Substitutions in a minibinder against a DUF3828 domain protein

The target is a DUF3828 domain-containing protein from Acinetobacter lanii, with the sequence: MKNKTGTSIQPIKSLMFIAVMSTFWVLSGCDSKQAQDHPVQDASVNHQAGLNKQDEMKCKSVQALLNDIYMNQIKVTDLNNAQLKHYFSDELVQLISKDNQCRADINGICNLEFNIFTDSQEFKFQNYDLNRLSKSQRYEIVMHAHNEQSRVEIEMTDSHCPKIANIYYKEGNLKHILSN

The starting design is a minibinder of 93 residues: NNDNVKYRNAVMIADNGDTYRVMLQVERFEGDDMDVLKADVTVPKGTDIADVLTDILRENADLLGVSDASVVIDGDTVTIYLDGDEYTVTYLR

Predicted structure:
């Protein structure tokens, strides 16, 4: 339990005065050139010494990986770092971790204010279809609930141990949303 | 009429006792380009939060690429209108 009574400390500036209402604007009208200049440097050479071999999460086929997510309705916010690395490319792990830190730092809205696997705040589905698309390394998940559908398109890495490289939504895509 | 422009919205309204903390994020997508409006304000209780959000959107209409905007709040639901198009979200607390 956090006995955090963070409010008790702060008689800071009550010195006066001014109820200024406003920390407005963290705005960025910047264009997309925010130069996400250091995504993952591809660093992950398989060179991680020191890990005992047991219990590293085993590589899964794309179908097995995606079914694990959608059958168990996994929430990205419940995943620790090792689990993130199991499901996502190194670049996405870095971006998701950055967003988790943002949320911890400001205790407010950061980039992931929706369920990335369903593209929704509270969509609950009863079943889903997983289909491979004609475009290489692309899959769709079509989720069904009552008379509604939600659809995402998932890009997978082309590797022995496939991982999610991006998710495309009706509006935007995961990498772009996380990189703003 | 810009059918290739799309928006994603998020709102937080947190009750801090004597005040509300109100956050708004609007992401505007046009093809591969994305622009983001973020706002974080604290207002006294009694303030009409829908009017606060409306004012923020209107003050940033150029960034959002719209001529008009407004907000209605009904219960937990925030409906944002951008040039007549309706975008509905549940606000976070």
């Amino acid at each position: 339990m956090k006995n955090k009574t963070g409010t008790s400390i702060q008689p800071i500036k009550s010195l006066m005065f001014i109820a200024v209402m406003s920390t407005f604007w963290v705005l960025s009208g910047c264009d997309s050139k925010q130069a996400q200049d250091h995504p993952v440097q591809d660093a992950s050479v398989n060179h991680q010494a020191g890990l005992n071999k047991q219990d590293e999460m085993k590589c899964k086929s794309v179908q097995a990986l995606l079914n694990d997510i959608y059958m168990n309705q996994i929430k990205v916010t419940d995943l620790n770092n090792a689990q993130l690395k199991h499901y996502f490319s190194d670049e996405l792990v870095q971006l998701i971790s950055k967003d988790n830190q943002c949320r911890a730092d400001i205790n407010g809205i950061c980039n992931l204010e929706f369920n990335i696997f369903t593209d929704s705040q509270e969509f609950k589905f009863q079943n889903y279809d997983l289909n491979r698309l004609s475009k290489s390394q692309r899959y769709e998940i079509v989720m069904h609930a009552h008379n509604e559908q939600s659809r995402v398109e998932i890009e997978m890495t082309d590797s022995h141990c496939p991982k999610i490289a991006n998710i495309y939504y009706k509006e935007g895509n995961l990498k772009h949303i996380l990189s703003n | 009429n810009n059918d290739n422009v799309k928006y994603r919205n998020a709102v937080m309204i947190a009750d801090n006792g004597d005040t509300y903390r109100v956050m708004l994020q609007v992401e505007r997508f046009e093809g591969d380009d994305m622009d983001v409006l973020k706002a974080d304000v604290t207002v006294p209780k009694g303030t009409d939060i829908a009017d606060v959000l409306t004012d923020i959107l209107r003050e940033n209409a150029d960034l959002l690429g719209v001529s008009d905007a407004s907000v209605v709040i009904d219960g937990d639901t925030v409906t944002i209108y951008l040039d007549g198009d309706e975008y509905t979200v549940t606000y976070l607390r």

The site is made largely of loops. One stretch of the target, from Ile106 to Phe114, presents exposed backbone and the hydrophobic side chain of Ile109. Another, from Glu171 to Asn180, includes the helical residues His176 and Ile177, and Asp119 and Gln121 also take part. The binder meets this surface mainly with side chains from its strands. All structures and outcomes here are computed, and none has been tested by experiment. Each step modifies the running best, initially the starting design, and is compared with it.

The first step combines Arg21Asn and Met34Ser. The binder's Arg21 hydrogen-bonds to the backbone of target Ile106 and Asn107, while Met34 rests against target His176, Ile177 and Asn180. The predicted effect is strongly unfavorable for binding, and the variant cannot be placed reliably on the target. Both new side chains are shorter and may fall short of their partners, but their effects cannot be separated.

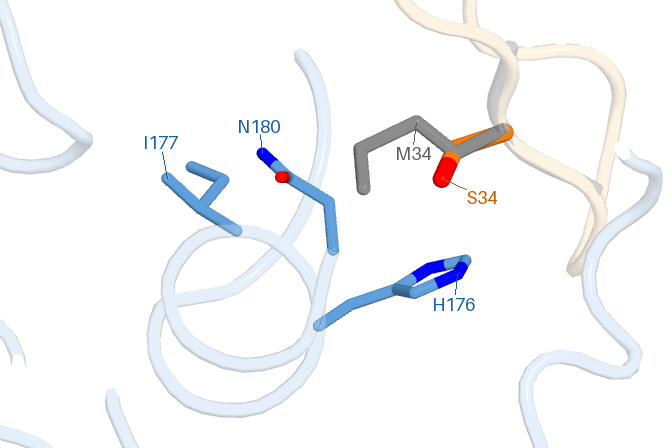
Met34Ser is overlaid on the earlier pose near target His176, Ile177 and Asn180, with the old side chain gray, the new one orange and target residues blue. These views use one predicted model apiece and draw its polar contacts as dashes; the discussion ignores those that don't recur across predictions.

Asp40Glu lengthens a third-strand side chain that has no stable contact with the target. After this substitution, the binder is expected to show a loss in affinity relative to the running best. Glu40 only grazes target Ser8, but the binder moves, and its Arg21 and Gln25 lose their hydrogen bonds to the backbone of target Ile106 and Cys110, respectively. The cost may lie in those distant losses.

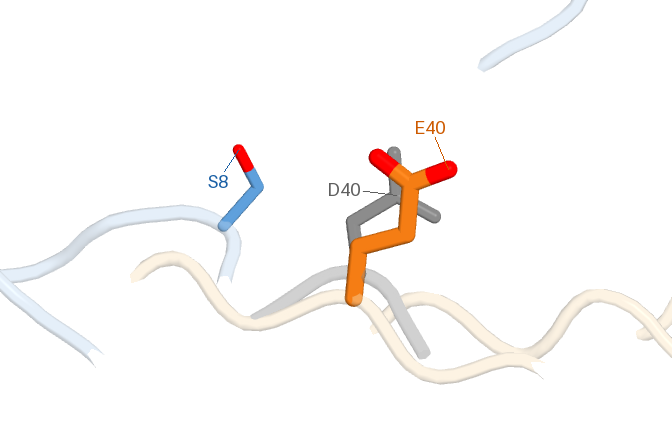
Asp40Glu is shown with target Ser8.

Gln25Leu replaces a second-strand residue that lies against target Ile109 and hydrogen-bonds to the backbone of Cys110. The takeaway is that predicted binding improves, and this variant becomes the running best. Leu25 gives up the hydrogen bond but keeps the contact with Ile109, which probably suits a fully hydrocarbon neighbor. As the binder resettles, its Lys38 gains a hydrogen bond to target Asn111 and its Asp35 meets target Lys4, while its Ala10 leaves Ile109.

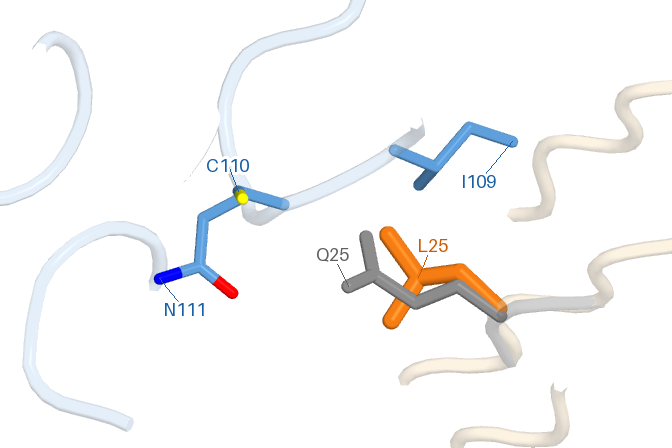
Gln25Leu is shown with target Ile109, Cys110 and Asn111.

Arg21Ile changes the second-strand arginine that bonds to the backbone of target Ile106 and Asn107. Predicted binding after this substitution is much weaker, with no dependable pose. Isoleucine has no side-chain donor, so it presumably leaves the target's backbone carbonyls without their partner.

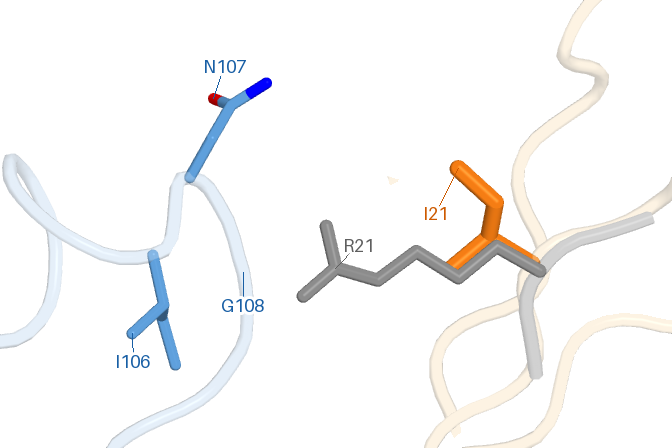
Arg21Ile is overlaid on the earlier pose near target Ile106, Asn107 and Gly108.

Met12Lys alters a first-strand residue that covers target Gly108 and Ile109. Its computed effect on binding is unfavorable. Lys12 keeps those contacts and adds a hydrogen bond to the backbone of target Asn107, while the binder shifts and its Asp35 parts from target Lys4. The new bond may not repay the cost of bringing a charge beside Ile109.

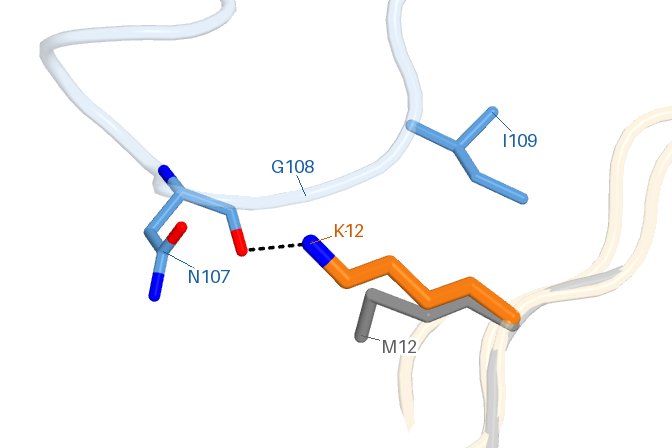
Met12Lys is shown with target Asn107, Gly108 and Ile109.

Arg21Phe puts an aromatic ring where the binder's arginine bonds to the backbone of target Ile106 and Asn107. The binder is then predicted to show a large loss in affinity, and its position becomes uncertain. The ring retains bulk and a flat shape, which apparently cannot replace the donors of the guanidinium group.

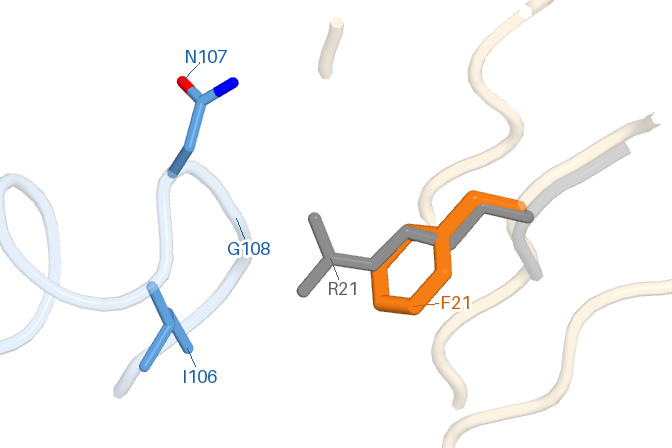
Arg21Phe is overlaid on the earlier pose near target Ile106, Asn107 and Gly108.

The next step pairs Phe29Asp with Thr90Lys. The binder's Phe29 lies across target Glu171, Gly172 and Ile177, and Thr90, in the sixth strand, makes a backbone hydrogen bond to target Gln121. The upshot is that modelled binding deteriorates sharply, leaving no trustworthy pose. Asp29 would remove a nonpolar surface and put negative charge near Glu171, a plausible cause that this pair does not isolate.

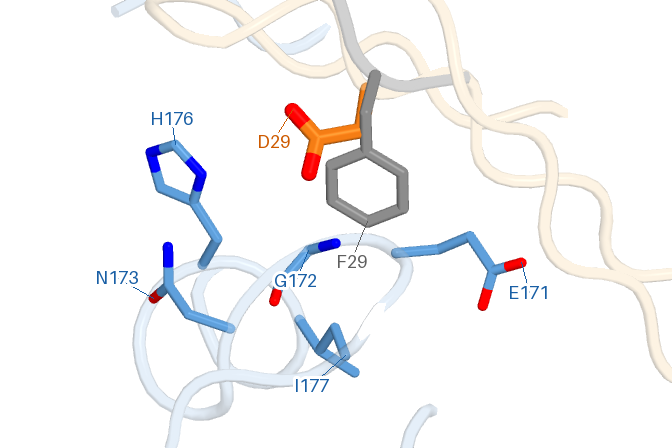
Phe29Asp is overlaid on the earlier pose near target Glu171, Gly172, His176 and Ile177.

Leu25Asp changes the binder's leucine beside target Ile109. Binding afterward is predicted to be far weaker, and no convincing complex forms. Since neutral glutamine is accommodated here and leucine does better, the likely difficulty is burying a short, charged side chain against a hydrophobic one.

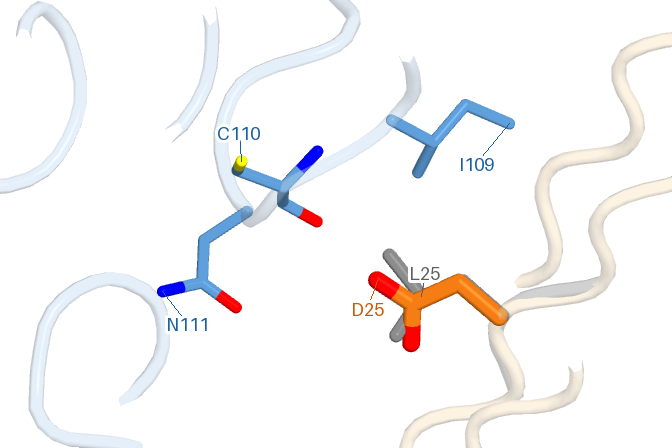
Leu25Asp is overlaid on the earlier pose near target Ile109, Cys110 and Asn111.

Lys38Pro replaces a third-strand residue that hydrogen-bonds to target Asn111 and Asn180. The expected effect on binding is highly unfavorable, and the docking is unreliable. Proline cannot donate hydrogen bonds and fits poorly in strands, so both the interface and the binder's own sheet may suffer.

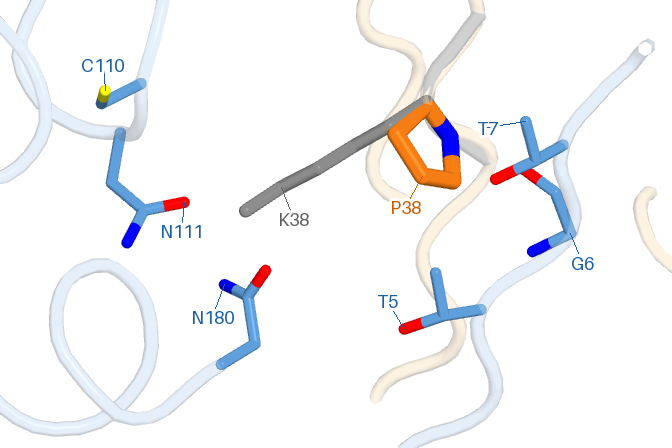
Lys38Pro is overlaid on the earlier pose near target Asn111 and Asn180.

Arg8Gln and Asp35Gln are made together. The binder's Arg8, in the first strand, forms salt bridges with target Asp119 and Glu171, bonds to the Glu171 backbone and touches Phe114 and Ile177; Asp35 contacts target Lys4. After these substitutions, computed affinity falls far below that of the running best, with no settled pose. Neutral glutamine cannot form salt bridges, which makes position 8 the likelier cause, although neither change is tested alone.

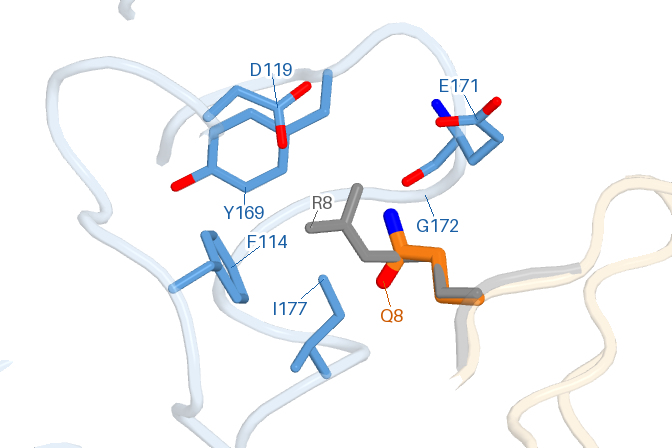
Arg8Gln is overlaid on the earlier pose near target Phe114, Asp119, Glu171 and Ile177.

Asp40Gln returns to the binder aspartate that lacks a lasting target partner. The result is that predicted binding deteriorates. Gln40 just brushes target Met16, and the binder moves. Longer side chains thus fare worse here whether charged or neutral, and their faint contacts do not explain why.

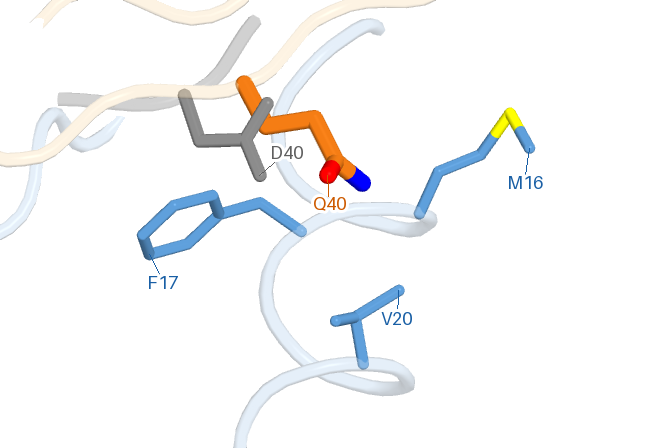
Asp40Gln is shown with target Met16, Phe17 and Val20.

Val11Phe comes with Asp33Thr. The binder's Val11 makes only marginal contact with target Ile109, and Asp33 lies against target Lys2. Modelled binding after the pair is much weaker, and the binder has no well-defined placement. A bulky ring might disturb the first strand, or the lost acid might matter near Lys2; the step cannot distinguish these possibilities.

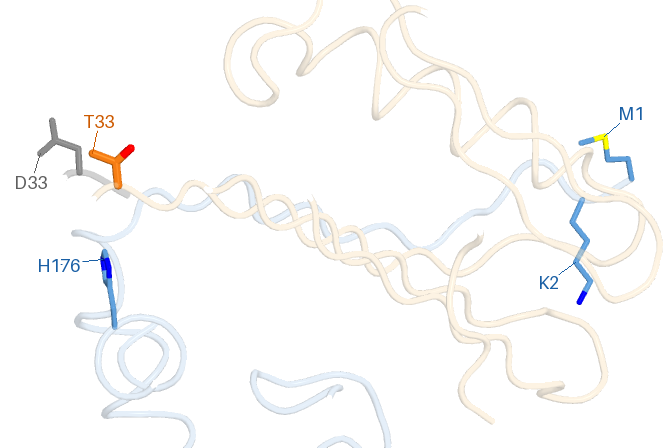
Asp33Thr is shown with target Met1, Lys2 and His176.

Arg21Leu again replaces the binder's donor to the backbone of target Ile106 and Asn107. The predicted effect is severely unfavorable for binding, and no credible pose emerges. Taken with isoleucine, phenylalanine and the paired asparagine substitution, this suggests that the position needs both reach and hydrogen-bond donors.

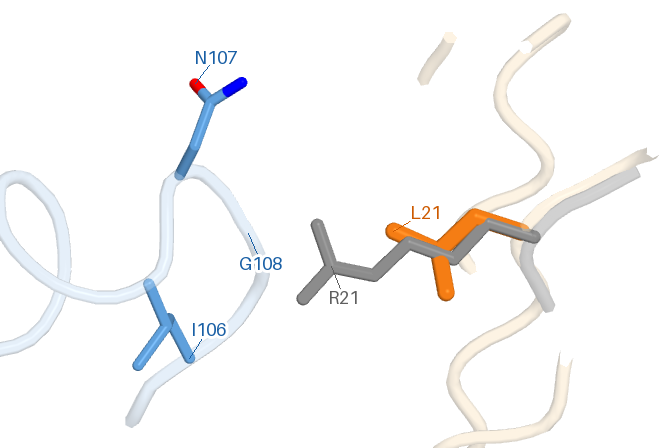
Arg21Leu is overlaid on the earlier pose near target Ile106, Asn107 and Gly108.

Val36Trp enlarges a third-strand residue that touches target Asn180 and shares a backbone hydrogen bond with target Lys4. The binder is then expected to lose affinity relative to the running best. Trp36 still meets Asn180, but the backbone bond disappears, as do the links from binder Asp35 to target Lys4 and binder Lys38 to target Asn111. The large indole probably pushes this strand out of position.

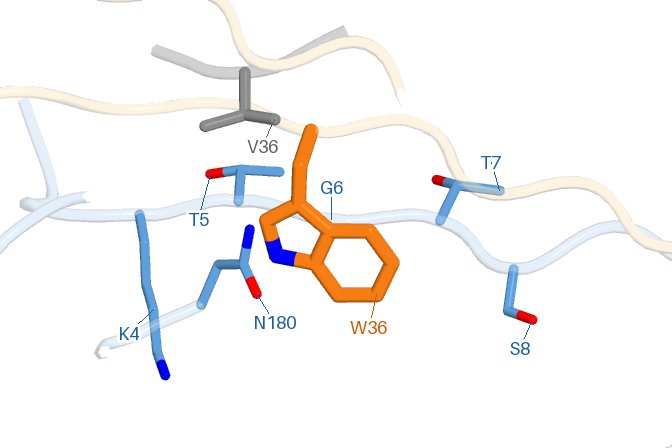
Val36Trp is shown with target Lys4 through Ser8 and Asn180.

Asp32Tyr changes a binder loop residue that only skims target Met1 and His176. The takeaway here is that computed binding deteriorates greatly. Tyr32 remains at the fringe of His176, while the binder moves and loses contacts from its Arg8, Asp35 and Thr90 to target Phe114, Lys4 and Gln121, respectively. The local contacts do not account for so large an effect, though an altered loop shape might.

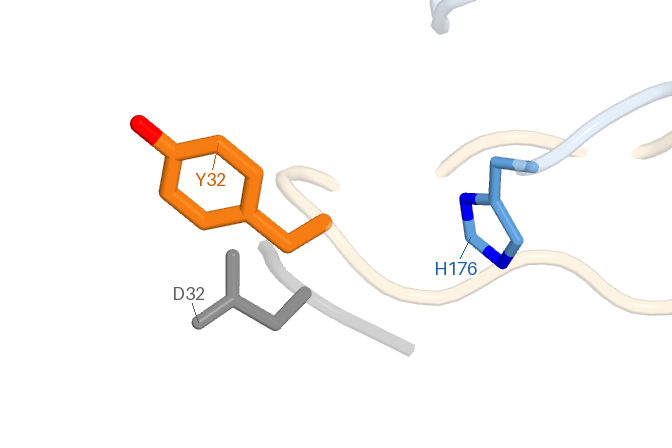
Asp32Tyr is shown with target His176.

Leu92Arg replaces a loop residue near the binder's C-terminus that rests against target Ile109 and Glu113. Predicted binding after the substitution is stronger, and the variant becomes the running best. Arg92 forms a salt bridge with Glu113 and lies against target Gly108, hydrogen-bonding to its backbone. These polar interactions seem to outweigh the lost Ile109 contact and a shift that separates binder Asp35 from target Lys4.

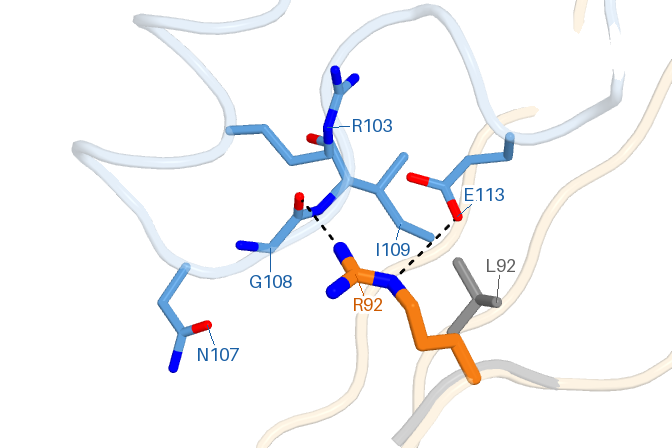
Leu92Arg is shown with target Gly108, Ile109 and Glu113.

Asp35Tyr is combined with Thr90Lys. The binder's Asp35 now has no persistent target contact, and Thr90 makes its backbone hydrogen bond to target Gln121. The predicted effect is favorable for binding, and both substitutions are kept. Tyr35 finds no steady partner, whereas Lys90 retains the backbone bond and adds a salt bridge with target Glu122. In the shifted pose, binder Arg8 loses its contact with target Phe114 and its salt bridge with Glu171. The Glu122 pairing may explain the gain, but neither substitution is isolated. The result also points toward Phe29Asp as the cause of the earlier loss with Thr90Lys.

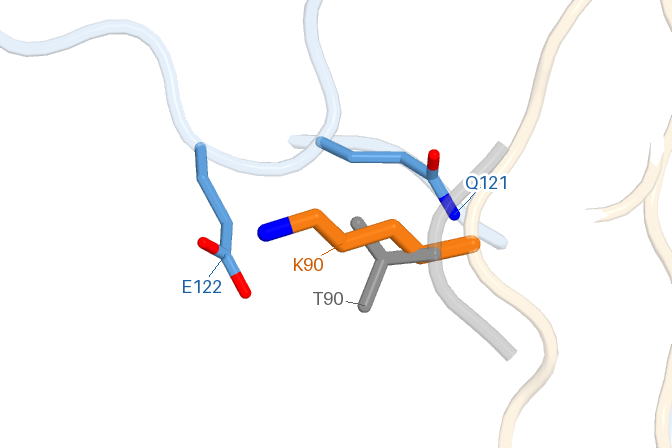
Thr90Lys is shown with target Gln121 and Glu122.

The overall best design carries Gln25Leu, Asp35Tyr, Thr90Lys and Leu92Arg. It is predicted to bind far better than the start, with a confidently modelled interface, and its sequence is: NNDNVKYRNAVMIADNGDTYRVMLLVERFEGDDMYVLKADVTVPKGTDIADVLTDILRENADLLGVSDASVVIDGDTVTIYLDGDEYTVKYRR

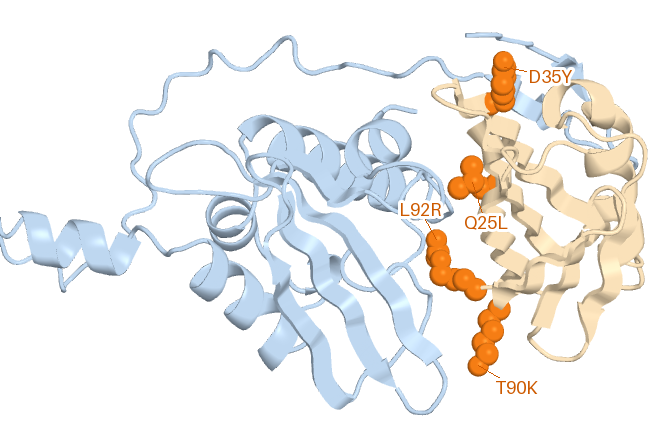
The final complex is shown with the target pale blue, the binder pale orange and the side chains that differ from the start as orange spheres.

For this target, the predictions favor uncharged, hydrophobic side chains around Ile109, supplied by binder Met12, Met23 and Leu25, and long donors for the neighboring backbone. Arginine at binder position 21 is the clearest requirement, and arginine at 92 serves both that loop and target Glu113. Binder Arg8 and Lys90 meet target Asp119 and Glu122, while Phe29 and Met34 cover the region around target Ile177, although the evidence for these positions comes from contacts and paired substitutions. The third strand does best with a compact valine at 36 and a lysine at 38 reaching target Asn111. The predictions argue against nonpolar residues at binder position 21, charge at 12 or 25, proline at 38, and larger side chains at 32, 36 or 40.